An arginine, following directly on a lysine, a histidine and another lysine, stands near the start of a helix in the target, an IS200/IS605 family transposase from Eubacteriales. Variants of a 114-residue nanobody were tried against this protein, each built on the best design so far. All structures and binding effects were computed, not measured, and may be mistaken.

Target sequence: MDNNSLTHTVCNCKYSVVFVPKYRIQPFYGKHKRDIGGILRTLCDQKEIEIFKAIASADYLHMVISIPSKYSISDIVKYLKRKSSILIFDKNLNLKNKYGNKQFWCIGYYINTVEFDENLIKEYVKKQIQNDISNQD

Starting nanobody sequence: QVQLVESGGGLVQVGGSLRLSCVVSGSDFSDYWAGWYRQAPGKRREMVADIDTDGSAYYAGSVKGRFTISRDNAKKTSYLQMNNVKPEDTGVYYCRLGDFDSYWGQGTQVTVSS

Modelled complex:
């Protein structure tokens, strides 16, 4: 039978994915940006996910990534968010104390096939920030 | 202006070893993650190894146990020690410095011959 497992299957499916940090903390500068970038690249490589583009704006992260067809898209996004939260807190004690060992990212995510609409992304980010403000009370 | 210059590439026989160096100028090298990536013909650039500011190293599964990344902050240099090389290790090797927005070198060719 085929000994080339699903790990040799390459998918050209590209996705635009947006994560928003909780508490309106703007973590994408200096050491924090460097650590978050390194962590996400490492996690993606472990799953053969290629990062084609990443834009770390003050209040959100937008990535264009390819996900191998053998993985559920929702499972990969959940994996990236959960594992990155753990590693971010391991490397940044001040963030860990601020978040109280909770999730670094807001609940939910934006995802669309590539060649995405920037207006939709910005609208999603607006809604996430408003929800975060409401829940912080 | 940040500049990254790779060296040490060349022809190497299967099972052999090669050491790549990347000298960085124009930055606070010690404040950044450093990495090595490679691009085989007709394929996309892929991560080979990353090293953070405290020396913790991370590797692609295909090179783990064979390649070692290290850094010398005093010399502003990162290294990739490639041992037991295989034909699939052939490609252009690029050093990287940074985060999501990266500084890249121009690349150095590594060719593994049988």
């Amino acid at each position: 039978m085929d000994n080339n497992s699903l790990t040799h299957t390459v998918c050209n499916c590209k996705y635009s994915v947006v994560f928003v940090p909780k508490y309106r903390i703007q973590p994408f500068y200096g050491k924090h940006k460097r650590d978050i970038g390194g962590i996400l690249r490492t996690l993606c490589d472990q799953k053969e996910i290629e990062i084609f583009k990443a834009i770390a704006s003050a209040d959100y992260l937008h990535m264009v990534i390819s996900i191998p067809s053998k993985y559920s898209i929702s499972d990969i996004v959940k994996y990236l968010k959960r594992k990155s939260s753990i590693l971010i807190f391991d490397k940044n004690l001040n963030l860990k104390n601020k978040y109280g060992n909770k999730q670094f990212w807001c609940i939910g995510y934006y995802i669309n096939t590539v060649e995405f609409d920037e207006n939709l992304i910005k609208e999603y980010v607006k809604k996430q920030i408003q929800n975060d403000i409401s829940n912080q009370d | 202006q940040v500049q990254l210059v790779e060296s040490g590439g060349g022809l190497v026989q299967v099972g052999g070893s090669l050491r790549l160096s990347c000298v960085v100028s124009g930055s606070d090298f010690s404040d950044y993650w450093a990495g090595w990536y490679r691009q085989a013909p007709g394929k996309r650039r892929e991560m080979v190894a990353d090293i953070d500011t405290d020396g913790s190293a991370y590797y692609a599964g295909s090179v783990k146990g064979r390649f070692t990344i290290s850094r010398d902050n005093a010399k502003k240099t990162s290294y990739l020690q490639m041992n037991n090389v295989k034909p699939e290790d052939t490609g252009v090797y690029y050093c990287r410095l940074g985060d999501f927005d990266s500084y890249w070198g121009q690349g150095t060719q590594v060719t593994v011959s049988s």

Residues were numbered sequentially along each chain, without an antibody numbering scheme. The starting design could not be placed on the target with confidence.

Predicted binding by the W33→Y variant trailed that of the starting design. The replacement exchanged a broad indole for a smaller phenol in the binder's CDR1. Neither design had a reliable pose, so no particular contact could account for the decline. The starting sequence was kept.

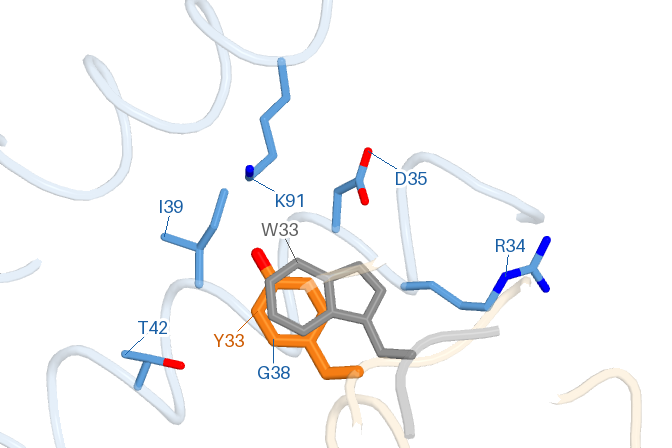
Binder W33→Y with target R34, D35, G38, I39, T42 and K91; in close-ups the old side chain is gray, the new one orange and target residues blue. The close-ups each come from a single predicted structure, whose polar contacts are dashed; only those that persist from model to model count as bonds in the text.

The models suggested that Y32→N in CDR1, together with Y58→T in CDR2, left affinity lower. Two aromatic rings gave way to small polar side chains, and the placement remained uncertain. The effects of the two replacements could not be separated, and neither was retained.

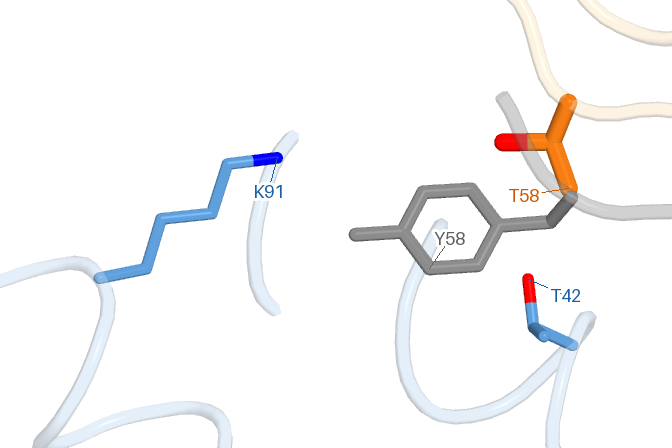
Binder Y58→T with target T42 and K91.

Once D31→E was in CDR1, predicted affinity was higher. A credible pose now emerged, in which binder E31 made a salt bridge and a backbone hydrogen bond with target R34. The extra methylene may have helped the carboxylate reach the arginine in this sequence. This variant became the best design so far.

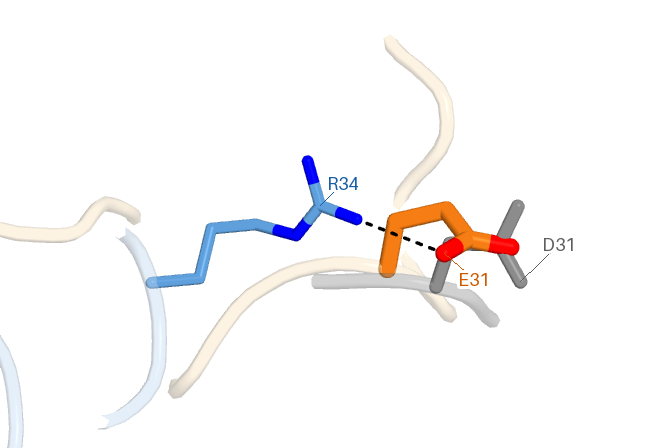
Binder D31→E with target R34.

With T53→I in CDR2 and G98→Y in CDR3, the nanobody was predicted to be a far poorer binder than the best design so far. Binder T53 had only grazed target K31, and binder G98 had made no consistent contact. With both positions enlarged, the pose became unreliable. Losing such sparse contacts could hardly explain so large a decline, and both replacements were discarded.

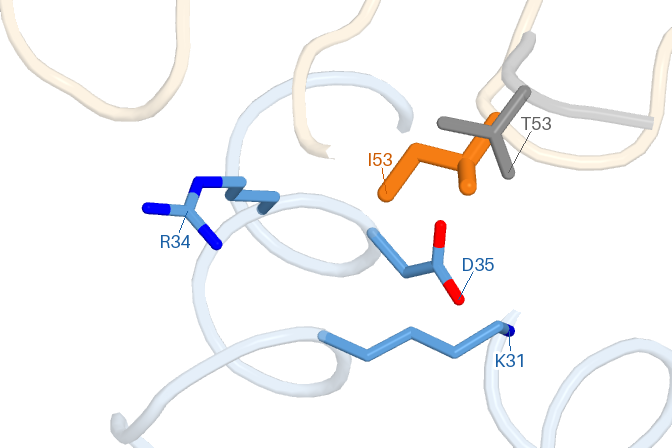
Binder T53→I with target K31, R34 and D35.

The binder bearing G98→Y and D99→N, both in CDR3, was expected to engage the target far less tightly than the best design so far. Binder D99 had rested against target K33 and R34, a basic patch that would ordinarily suit a carboxylate. The variant removed that charge, added a ring beside it and had no dependable placement. Either change could have been responsible, and neither was kept.

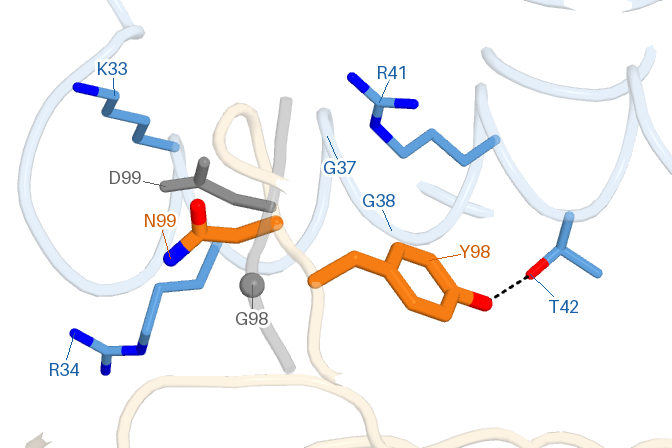
Binder G98→Y and D99→N with target K33, R34, G37, G38, R41 and T42.

Computed binding by the variant with D99→N alone fell far behind that of the best design so far. Asparagine is nearly the same shape as aspartate, yet the pose that had held this residue against target K33 and R34 was no longer well defined. In this sequence, at least, the carboxylate appeared to help settle the loop. The replacement was rejected.

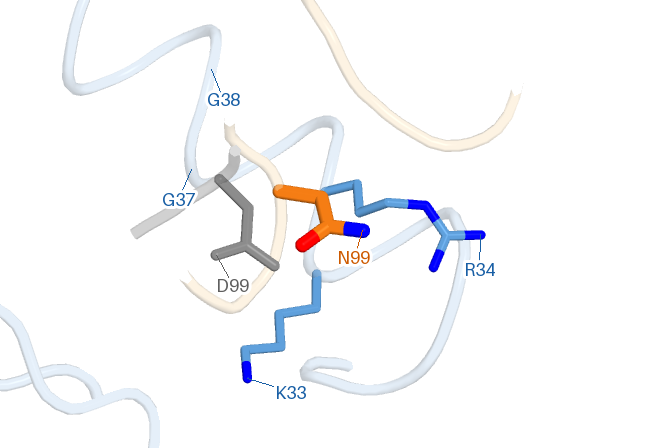
Binder D99→N, laid onto the earlier design's pose, with target K33, R34, G37 and G38.

It seemed from the predictions that Y32→R with D99→L left affinity lower. Binder Y32 had lain against target R34, and binder D99 against target K33 and R34, whereas the variant could not be placed reliably. Adding a positive charge and removing a negative one beside this basic patch may have been unfavorable, although the individual effects were unresolved. The pair was dropped.

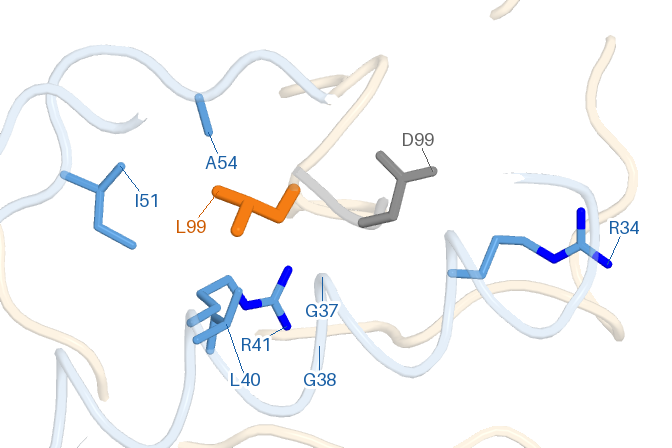
Binder D99→L with target R34, G37, G38, L40, R41, I51 and A54.

With Y58→F in CDR2, modelled affinity was lower. Binder Y58 had leaned on target T42 and formed a hydrogen bond with target K91. Phenylalanine kept the ring but lacked the hydroxyl, and the pose became uncertain, suggesting that the polar contact helped at this stage. Tyrosine was retained.

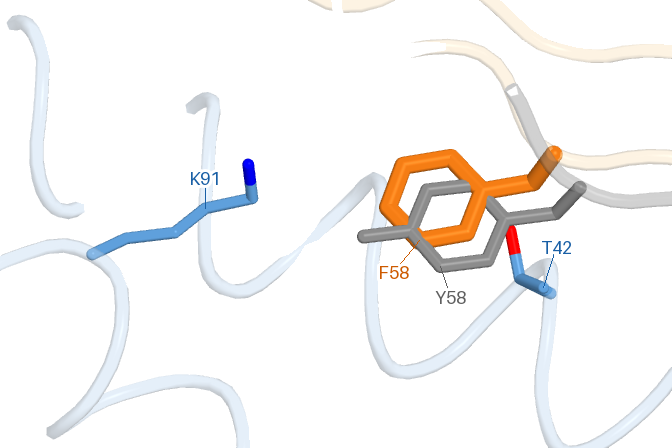
Binder Y58→F with target T42 and K91.

Y32→E in CDR1 with F100→L in CDR3 gave a binder predicted to be about on par with the best design so far. Binder F100 had occupied a largely nonpolar pocket formed by target K33, I36, G37, L40, A54, A56 and L61. Leucine packed only against target G37 and A54, though the backbone hydrogen bond to target R41 persisted. Binder E32 scarcely reached target R34, against which the tyrosine had packed.

Elsewhere, binder D99 gained a salt bridge with target K33, and binder W33 a hydrogen bond to the backbone of target R34. Against this, binder S102 lost its hydrogen bond to target R41, and binder D52 came close to the like charge of target D35. Gains and losses may have roughly cancelled, and the variant was not carried forward.

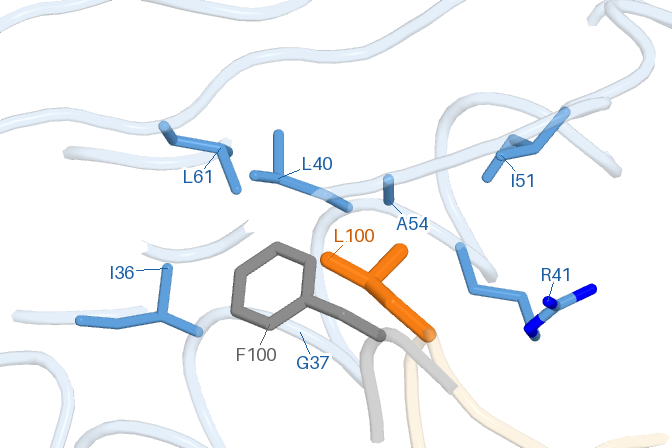
Binder F100→L with target I36, G37, L40, R41, I51, A54 and L61.

The binder bearing G98→Y alone was modelled to hold the target far less tightly than the best design so far. The glycine had offered no lasting contact, but with tyrosine there was no trustworthy pose. One possible reading was that the large side chain could not be accommodated among the binder residues then surrounding it. Glycine stayed in place.

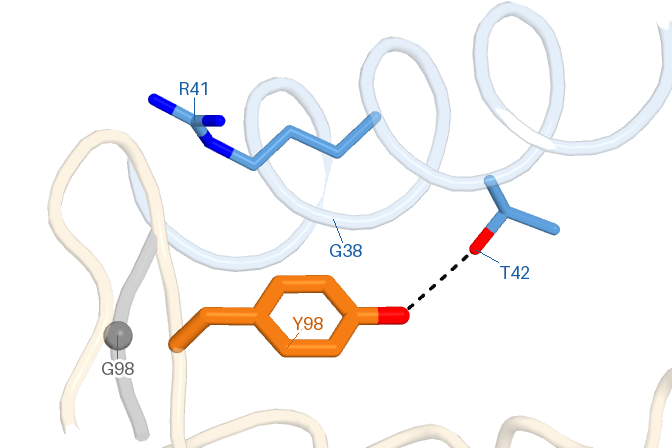
Binder G98→Y with target G38, R41 and T42.

Predicted binding by the variant with Y32→H and F100→G fell far short of that of the best design so far. The tyrosine that had rested on target R34 became a smaller ring, the side chain that had filled the nonpolar pocket disappeared, and the placement became uncertain. Since the leucine variant had held its ground, emptying the pocket was a plausible cause, but the histidine could also have contributed. Neither replacement was kept.

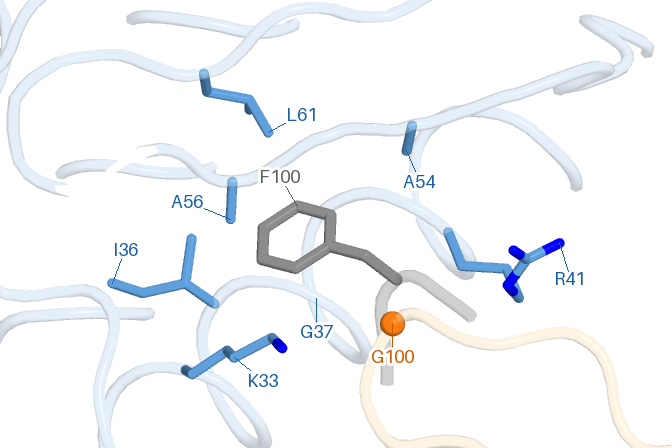
Binder F100→G, laid onto the earlier design's pose, with target K33, I36, G37, R41, A54, A56 and L61.

The calculations suggested that E31→D in CDR1 with D54→S in CDR2 left affinity higher. The restored binder D31 kept the backbone hydrogen bond to target R34 and packed against it, without the salt bridge. Binder D54 had only brushed target K91, and serine made no persistent contact. These contacts did not explain the gain. However, the variant differed from the weaker starting design only by D54→S, which pointed to a benefit from the serine and showed that the salt bridge was dispensable in the models. It became the best design so far.

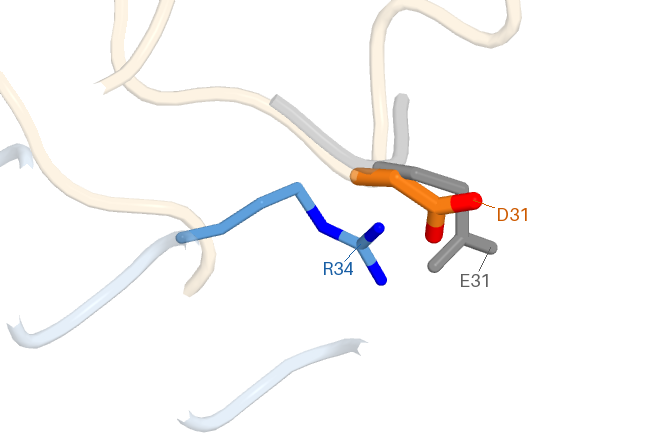
Binder E31→D with target R34.

Once G98→Y and D99→N were introduced into this new background, computed affinity was far lower. Binder D99 had packed against target R34 and made a backbone hydrogen bond with target R41, while binder G98 still lacked a stable contact. The variant again had no reliable pose, so the changes at binder positions 31 and 54 had not rescued this pair. It was set aside.

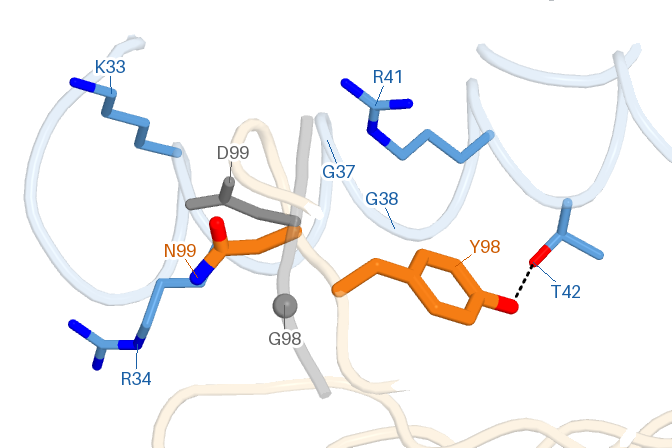
Binder G98→Y and D99→N with target K33, R34, G37, G38, R41 and T42.

D31→Q with D99→N yielded a binder expected to be roughly level with the best design so far. Both amides reproduced the contacts of the acids: binder Q31 kept its packing and backbone hydrogen bond with target R34, and binder N99 kept its packing on target R34 and its backbone hydrogen bond to target R41. Binder F100 lost contact with target K33. Negative charge at these positions thus appeared unnecessary here, and the earlier cost of D99→N seemed to depend on the surrounding sequence. The variant was not adopted.

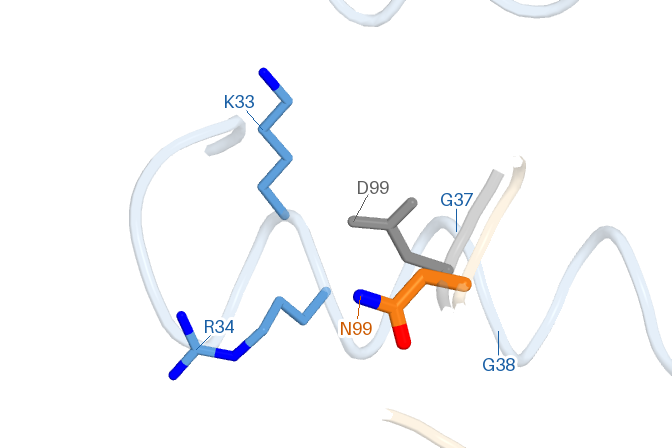
Binder D99→N with target K33, R34, G37 and G38.

The binder bearing D50→Y in CDR2 and G98→Y in CDR3 was predicted to engage the target more tightly than the best design so far. Binder D50 had hydrogen bonded to target T42 but lay close to the like charge of target D45. Binder Y50 removed that pairing and packed on target T42. Binder Y98 lay over target G38 and R41 and now supplied a hydrogen bond to target T42. A helical glycine leaves an open surface that a flat ring can cover.

In addition, binder R96 gained a salt bridge with target D45, and binder S102 packed against target R41. Binder Y32 lost its packing on target R34, and binder Y58 its contacts with target T42 and K91. Every variant combining Y98 with D50 had fared far worse, so Y50 may have allowed an arrangement that suited the second ring. D50→Y was not tried alone, and both replacements were carried forward.

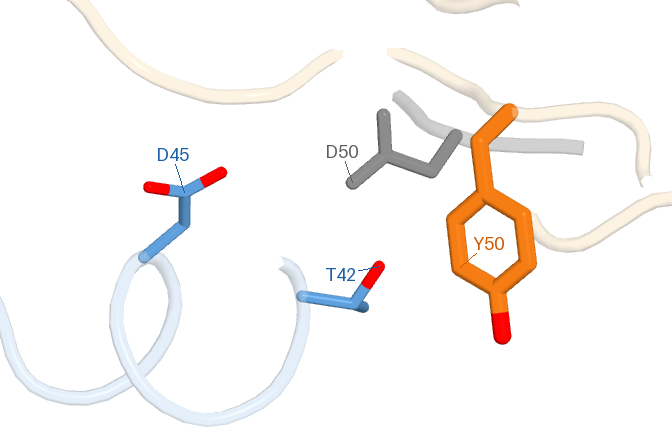
Binder D50→Y with target T42 and D45.

Modelled binding by the D99→S variant surpassed that of the best design so far. Serine preserved this CDR3 position's packing on target R34 and its backbone hydrogen bond to target R41, and added hydrogen bonds to the backbone of target K33 and R34. A short hydroxyl, which can donate a hydrogen bond where a carboxylate cannot, may have suited this close approach to the helix. Binder Y32 regained its packing on target R34, binder T53 hydrogen bonded to target D35, and binder F100 packed against target L40, while binder D31 lost its backbone hydrogen bond to target R34. The serine was retained.

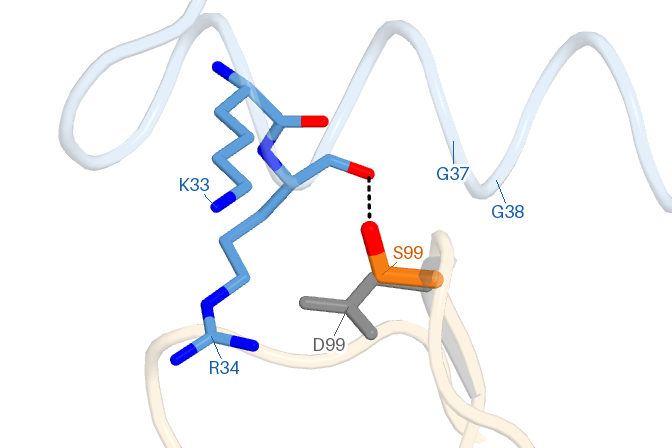
Binder D99→S with target K33, R34, G37 and G38.

This variant was the best overall, differing from the start by D50→Y, D54→S, G98→Y and D99→S. Its predicted binding was far better than that of the starting design, although the modelled interface was only moderately confident.

Final nanobody sequence: QVQLVESGGGLVQVGGSLRLSCVVSGSDFSDYWAGWYRQAPGKRREMVAYIDTSGSAYYAGSVKGRFTISRDNAKKTSYLQMNNVKPEDTGVYYCRLYSFDSYWGQGTQVTVSS

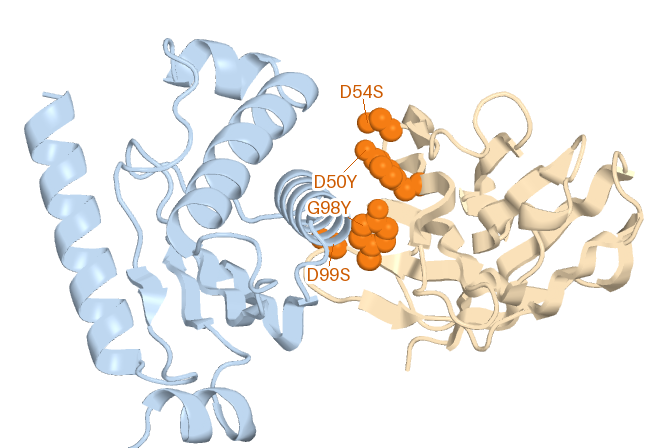
The whole final complex, with the target pale blue, the binder pale orange and side chains that differ from the start as orange spheres.

The predictions favored a binder that covered the target helix around R34 to D45 and reached into the pocket beside it. Binder position 100 called for a large hydrophobic side chain, with phenylalanine contacting target F28, K33, I36, G37, L40, A54, A56 and L61 in the final model. Aromatic rings lay along the helix: binder Y32 on target R34, binder W33 on target D35, G38, I39 and K91, and binder Y50 and Y98, favored as a pair, around target G38, R41 and T42.

Small hydroxyl side chains suited the polar margin, with binder S99 bonding to the target backbone, binder T53 to target K31 and D35, and binder S54 to target K31. Salt bridges joined binder D52 to target K91 and binder R96 to target D45, although R96 also lay near the like charge of target R41. Target D45 accepted a further hydrogen bond from binder framework residue Y37. Despite the basic patch, the models did not require acids at binder positions 31, 54 or 99. They disfavored Y98 while D50 remained, tyrosine in place of W33 in the starting sequence, removal of the Y58 hydroxyl while that residue bonded to target K91, and, less certainly, an unfilled pocket at binder position 100.